# Side-chain swaps in a nanobody against a DinB-like protein

The target is a bacterial DinB-like domain-containing protein.

Target sequence: MLKRPSSEEYNPYFTGYISLVPEGNVTEHIASQLQVTTDLLSSLTDNEAVYRYAPEKWSLKEVIGHVTDTERVMSYRLLRISRGDTTPLPGFDQDELMKGAQYHEWSVSDLLQDYAAVRRATLTLLRGIPEEAWLRTGTVSDRNCSARALAYIIAGHELHHLNVIREKYLPATV

Starting nanobody, numbered sequentially along the chain: QVQLVESGGGLVQVGGSLRLSCVVSGSTFSGKLVGWYRQAPGKRREMVADITAAGIKYYAGSVKGRFTISRDNAKKTSYLQMNNVKPEDTGVYYCRLFSWNSYWGQGTQVTVSS

Predicted structure:
Amino acid sequence: MLKRPSSEEYNPYFTGYISLVPEGNVTEHIASQLQVTTDLLSSLTDNEAVYRYAPEKWSLKEVIGHVTDTERVMSYRLLRISRGDTTPLPGFDQDELMKGAQYHEWSVSDLLQDYAAVRRATLTLLRGIPEEAWLRTGTVSDRNCSARALAYIIAGHELHHLNVIREKYLPATV
Amino acid sequence: QVQLVESGGGLVQVGGSLRLSCVVSGSTFSGKLVGWYRQAPGKRREMVADITAAGIKYYAGSVKGRFTISRDNAKKTSYLQMNNVKPEDTGVYYCRLFSWNSYWGQGTQVTVSS
């Protein structure tokens, strides 16, 4: 059974994401969050989803795309680290990725289809990880990063953004 | 065009104190982790201290109790107060700004003389 990573297994930057993950099996949390996110967002119109709660903030569409982008990167790292690849891995600039994505121009339906497809790929990857591989550690942006920390980051990063969506975006769309 | 500019380095005697500053421009600051790293000649760059966006501080064991990291979000600035310095504290000190990716300053030299 996966256990919560110790603080030495990840960059302290991620503490705020990891702490949001409830007790229990993180892979089950990741699986159930697919339905939570889909249920929360499936009734949005494209016009509602272009809302920004401040001029310099992402639109709701861009937030959805960002969650998907981040999962792609985390699951790639998880693949390599869980397989024992110790090659140092780079960080990424979320603003540069967003500039290249044009998610603002996507439909909500397409954004949620992309989100769901990435989540399904993540879940099949996680299913194949043997128990001991979850403890394997690599280097990301010059810091230790364990495979299980990456699973917790996937879950917690999404929870963080679901909180932001509920608090900052959805009240304006009602 | 994120820039991190360290200052405050120089020569300091053993047991003395020095305060380093890192000013960030071209990026948001308050939501990001700031760190100080150092590199002695012939050694790998090592973490010295981190401060999270929430203000939680982390230190390498070799500097705990002697160094203090802080941040001033309004000035987009981080400080490293170095007290009771030792010869092994000699090196180039780098500021790092982190949010999924790292941005580094050019470094400032600290030399501890006996």

All structures and binding outcomes here are computed predictions, and none comes from an experiment.

## Step 1: Y58H

Problem: What's the binding outcome of Y58H?

Solution: A predicted reduction. In the parent, the best design so far, Y58 rests against target P12. With H58 the nanobody sits differently, hydrogen bonding to target N163 and R166, so the tyrosine may help hold the original orientation.

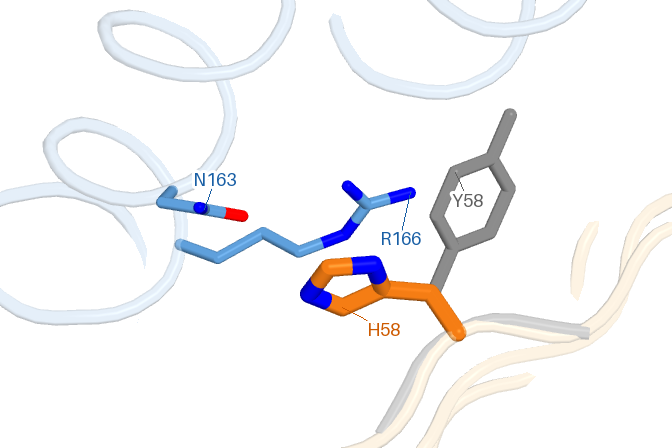
Y58H near target N163 and R166, with the parent overlaid on the new pose: old side chain gray, new orange, target residues blue. Each close-up shows one of several predicted models, with close polar atoms joined by dashes; only those that persist from model to model count as bonds in the text.

## Step 2: D50I+Y58W+N101L+S102H

Problem: In brief, what is the binding consequence of these swaps?

Solution: A steep predicted decline. The variant has no reliable placement on the target. Removing binder D50's salt bridge to target R143 may contribute, but the four effects cannot be separated.

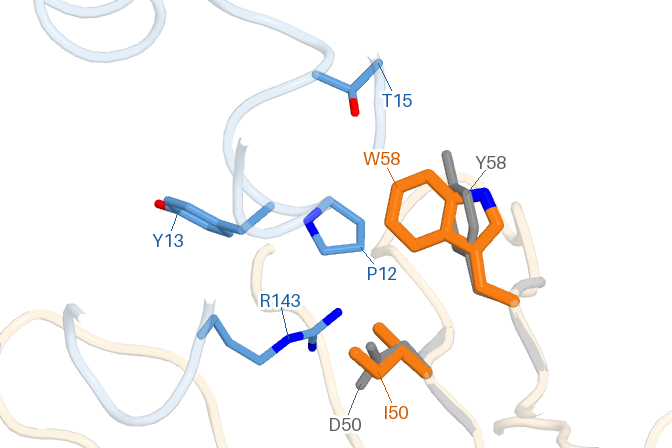
Y58W and D50I on the parent's pose, near target P12, Y13 and R143.

## Step 3: G31I+L33F+D50N+Y103A

Problem: Will this combination let the binder engage the target more strongly?

Solution: No, much less strongly, by prediction. No convincing complex emerges. The swaps alter several parent contacts at once: L33 with target P12 and Y13, D50 with target R143, and Y103 with target D93.

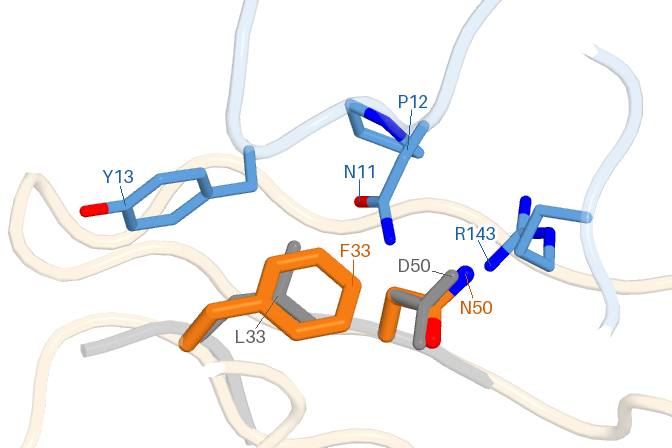
L33F and D50N on the parent's pose, near target P12, Y13 and R143.

## Step 4: S99D

Problem: Is S99D worth pursuing for binding?

Solution: Yes, it is predicted to bind better and becomes the parent. In CDR3, S99 hydrogen bonds to target Y13, whereas D99 only grazes target Y13 and F92. Binder W100 also loses its hydrogen bond to target Q94. These contacts do not explain the gain.

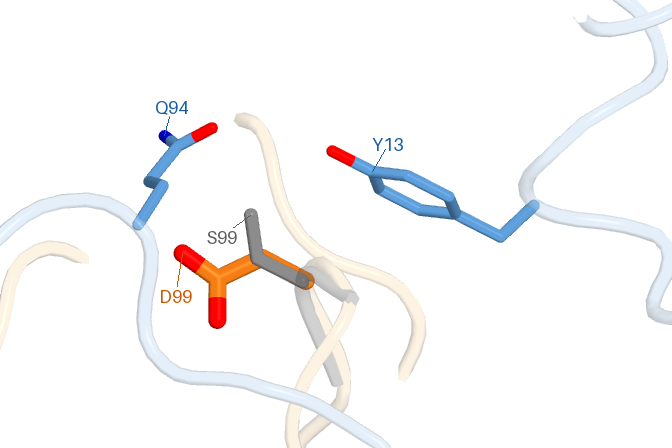
S99D beside target Y13 and Q94.

## Step 5: T52N+K57A+W100F+Y103W

Problem: What is the impact of these swaps on binding strength?

Solution: Predicted strength increases, and all four carry forward. F100 occupies tryptophan's pocket among target F14, Y17, M74 and F92, adding target H66 while leaving Y13 and I153. N52 still touches target P12, position 57 has no steady contact, and W103 gives up a hydrogen bond to target D93. Binder R96 gains a salt bridge with target D142, and binder F98 shifts onto target R143. This step alone cannot credit any one swap.

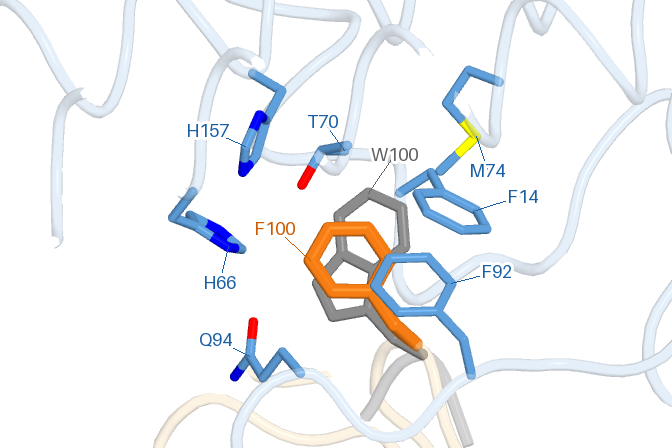
W100F among target F14, H66, M74 and F92.

## Step 6: K32Y+D99S+F100W+W103Y

Problem: What's the binding outcome of this set?

Solution: A large predicted reduction. Three CDR3 positions revert to their starting residues, alongside a CDR1 swap near target Y13. The placement is too uncertain to reveal new contacts.

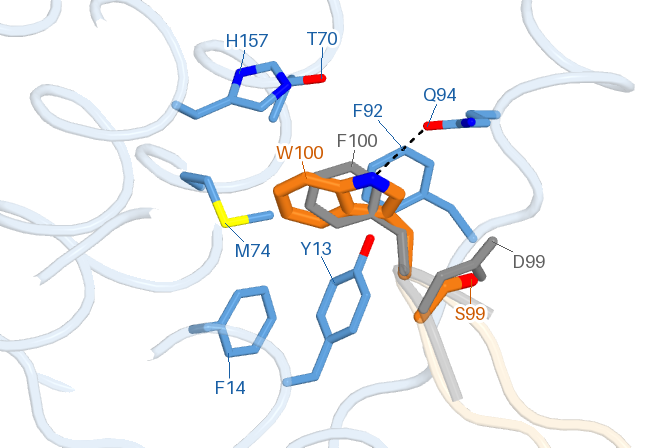
F100W and D99S with target Y13, F14 and F92.

## Step 7: N52T+R96E+F98W+F100L

Problem: What happens to binding here?

Solution: A sharp computed decline. R96E trades a salt bridge with target D142 for one with R143, leaving two acids close together. L100 no longer reaches target Y17, H66, T70, M74 or H157. T52 stays on target P12, and W98 broadens its contacts. Repulsion and an underfilled pocket are both plausible causes.

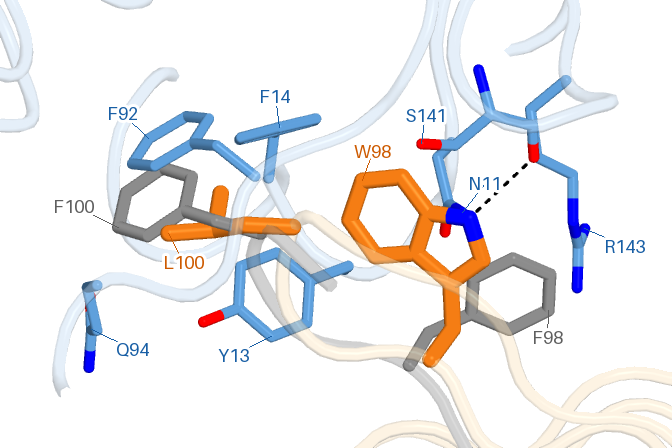
F100L and F98W near target F14, F92, S141 and R143.

## Step 8: N101E

Problem: Will N101E make the binder hold the target more strongly?

Solution: No, far less strongly in the prediction. Both residues make a backbone hydrogen bond with target F92, but glutamate loses asparagine's hydrogen bond to target D93. Its negative charge probably also repels that aspartate.

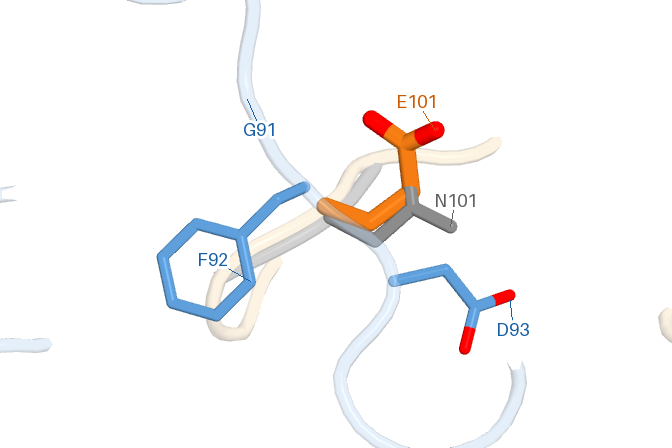
N101E beside target G91, F92 and D93.

## Step 9: F100W

Problem: Is F100W worth pursuing?

Solution: No, it is expected to bind worse. Tryptophan regains target I153 and the hydrogen bond to Q94, but loses H66. This isolated reversal suggests that phenylalanine's smaller ring fits the pocket better.

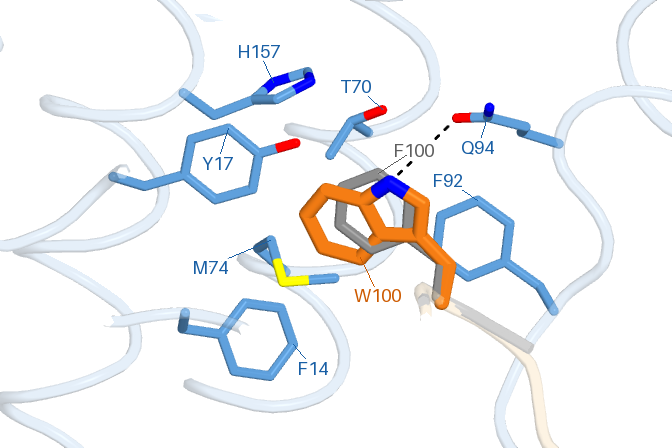
F100W among target F14, Y17, M74 and Q94.

## Step 10: D99S

Problem: How does D99S affect binding strength?

Solution: Modelled strength decreases greatly. Either side chain lies against target Y13, so the contacts again leave the preference for aspartate unexplained.

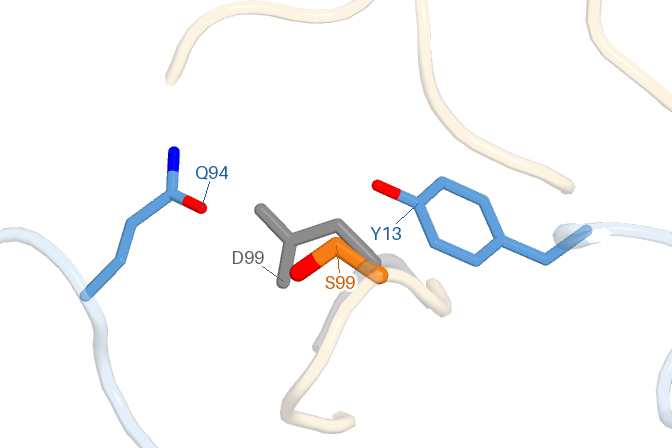
D99S beside target Y13 and Q94.

## Step 11: F98K

Problem: What's the binding outcome of F98K?

Solution: A large computed reduction. The parent's F98 lies against target R143, while the variant finds no dependable pose. Lysine would replace an aromatic face with a positive charge beside that arginine, a likely mismatch.

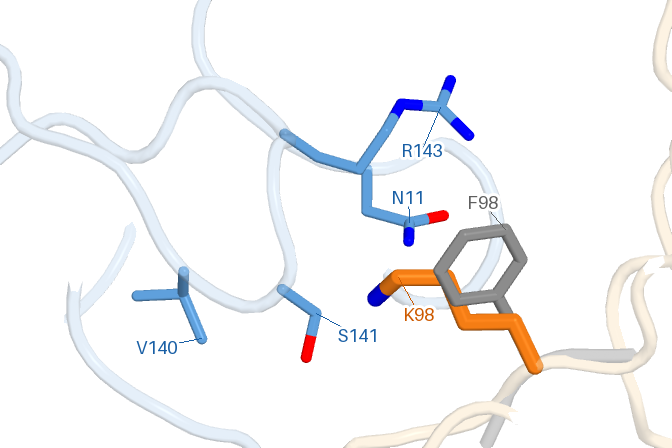
F98K on the parent's pose, near target S141 and R143.

## Step 12: F100Y

Problem: Briefly, what is the binding consequence of F100Y?

Solution: A major predicted decline. Tyrosine keeps most of phenylalanine's contacts and hydrogen bonds to target Y17 and H157. Burying its hydroxyl may cost more, through crowding or lost hydration, than those bonds return.

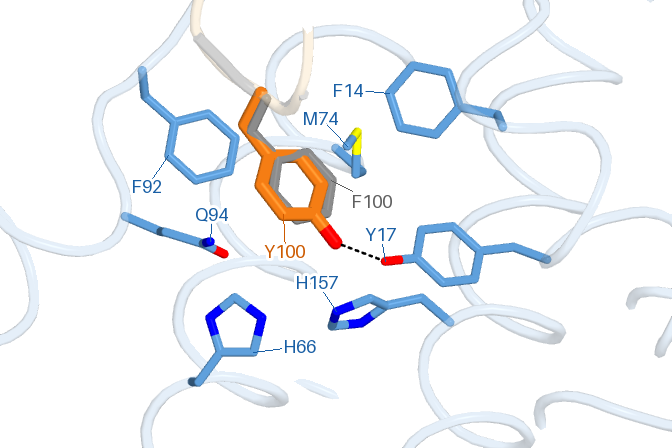
F100Y among target Y17, H66, F92 and H157.

## Step 13: N52G

Problem: Will N52G let the binder engage more strongly?

Solution: No, predicted binding is much weaker. N52 in CDR2 leans on target P12, whereas glycine makes no lasting contact. The missing side chain and a looser loop could both matter.

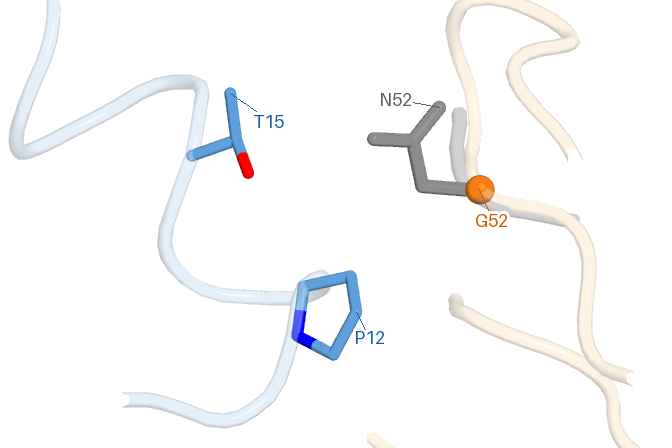
N52G near target P12 and T15.

## Step 14: G31S+L33F+N52S+F100A

Problem: Is this variant worth pursuing for binding?

Solution: No, it is predicted to bind far worse. No trustworthy pose results. Alanine would largely empty the pocket, but L33F and N52S also change residues touching target P12, so the cause remains open.

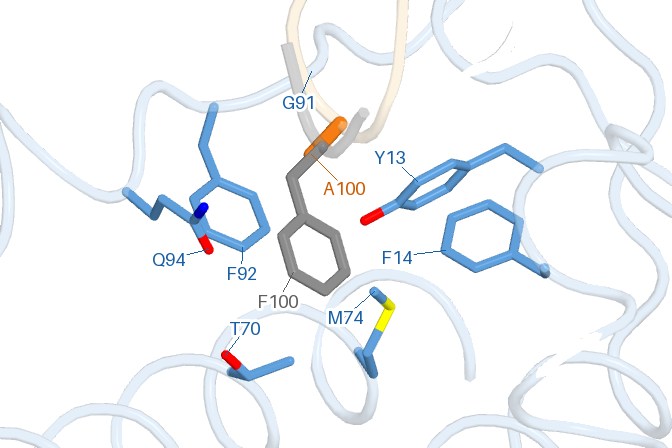
F100A on the parent's pose, among target F14, M74 and F92.

## Step 15: I56E

Problem: What does I56E do to binding strength?

Solution: Computed strength increases, and the variant becomes the parent. I56 in CDR2 has no stable target contact, while E56 brushes target T15. Binder F100 also picks up target Y13. Glutamate may suit this peripheral position better than a hydrophobic residue, though the contacts offer little explanation.

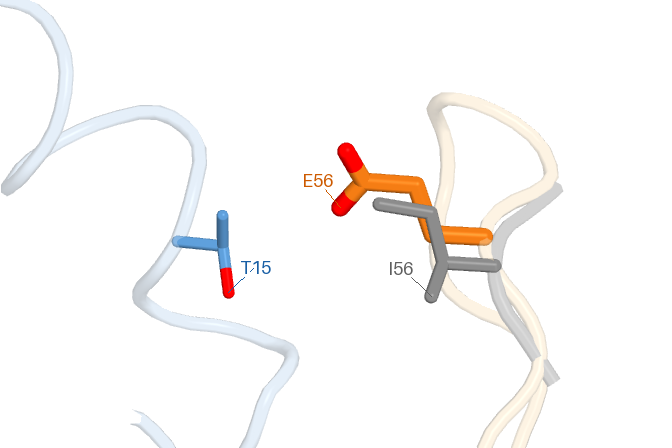
I56E near target T15.

## Step 16: K32F+Y58F+D99L+N101I

Problem: What's the binding outcome of these swaps?

Solution: A large predicted reduction. The variant cannot be placed reliably. All four swaps add hydrophobic character, removing both the aspartate beside target Y13 and the amide that bonds to target D93. Either loss could contribute.

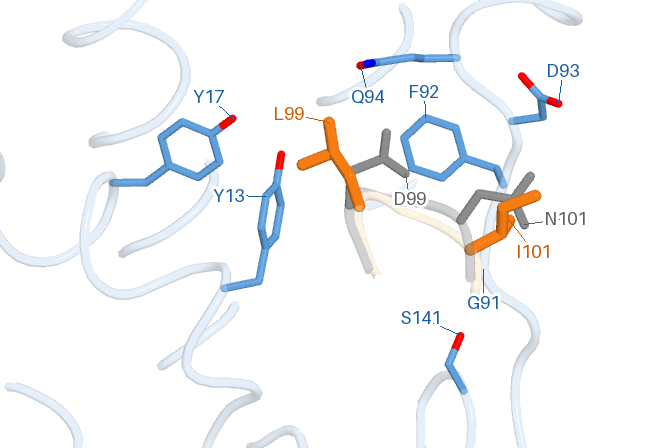
N101I and D99L on the parent's pose, near target Y13, F92 and D93.

## Step 17: N101Y

Problem: What is the predicted binding consequence of N101Y?

Solution: Decline. Tyrosine still touches target F92 and D93 but loses the hydrogen bonds to both. The links from binder R96 to target D142 and binder Y37 to target R143 also break, suggesting that the bulky ring shifts the interface.

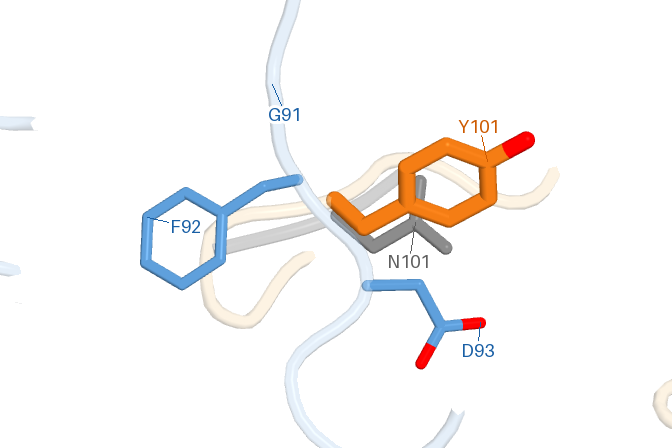
N101Y beside target G91, F92 and D93.

## Step 18: D99Y

Problem: Will D99Y let the binder engage the target more strongly?

Solution: No, much less strongly, as modelled. Tyrosine keeps contact with target Y13 and adds a hydrogen bond to Q94. However, binder R96 loses its salt bridge to target D142, and binder Y37 and F98 lose their hold on target R143. These losses may outweigh the local gain.

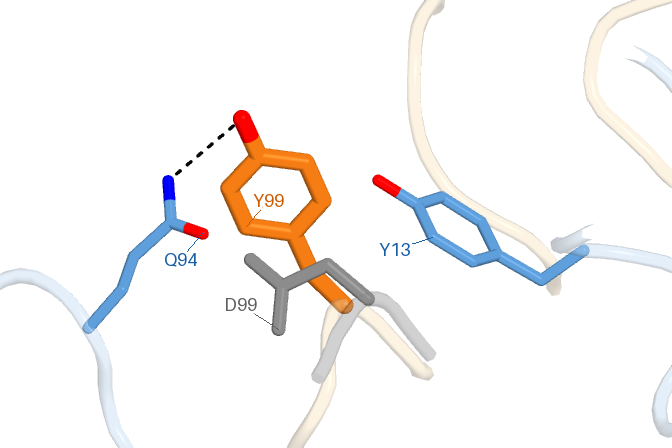
D99Y beside target Y13 and Q94.

## What does this target want from a binder?

The best design comes from step 15 and carries T52N+I56E+K57A+S99D+W100F+Y103W. It is predicted to bind far better than the starting nanobody.

Final sequence: QVQLVESGGGLVQVGGSLRLSCVVSGSTFSGKLVGWYRQAPGKRREMVADINAAGEAYYAGSVKGRFTISRDNAKKTSYLQMNNVKPEDTGVYYCRLFDFNSWWGQGTQVTVSS

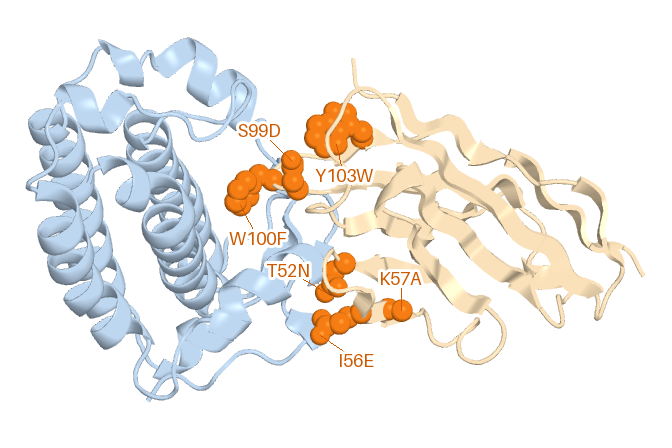
The final complex, with the target pale blue, the binder pale orange and side chains that differ from the start as orange spheres.

The predictions favor an interface built around CDR3. Binder position 100 suits phenylalanine, which fills the largely hydrophobic pocket lined by target F14, Y17, M74 and F92. Position 99 prefers aspartate beside target Y13. Position 101 prefers asparagine, hydrogen bonding to target D93 while its backbone pairs with target F92.

Nearby, the favored design matches charges: binder R96 with target D142, and binder D50 with target R143, although neither is swapped alone. That target arginine also meets binder F98's ring and hydrogen bonds to framework Y37. Binder L33, N52 and Y58 surround target P12, and glutamate is preferred to isoleucine at binder position 56.

The predictions argue against tryptophan or tyrosine at binder position 100, serine or tyrosine at 99, glutamate or tyrosine at 101, lysine at 98, glycine at 52 and histidine at 58. At positions 99 and 100, a larger side chain that adds hydrogen bonds still weakens predicted binding.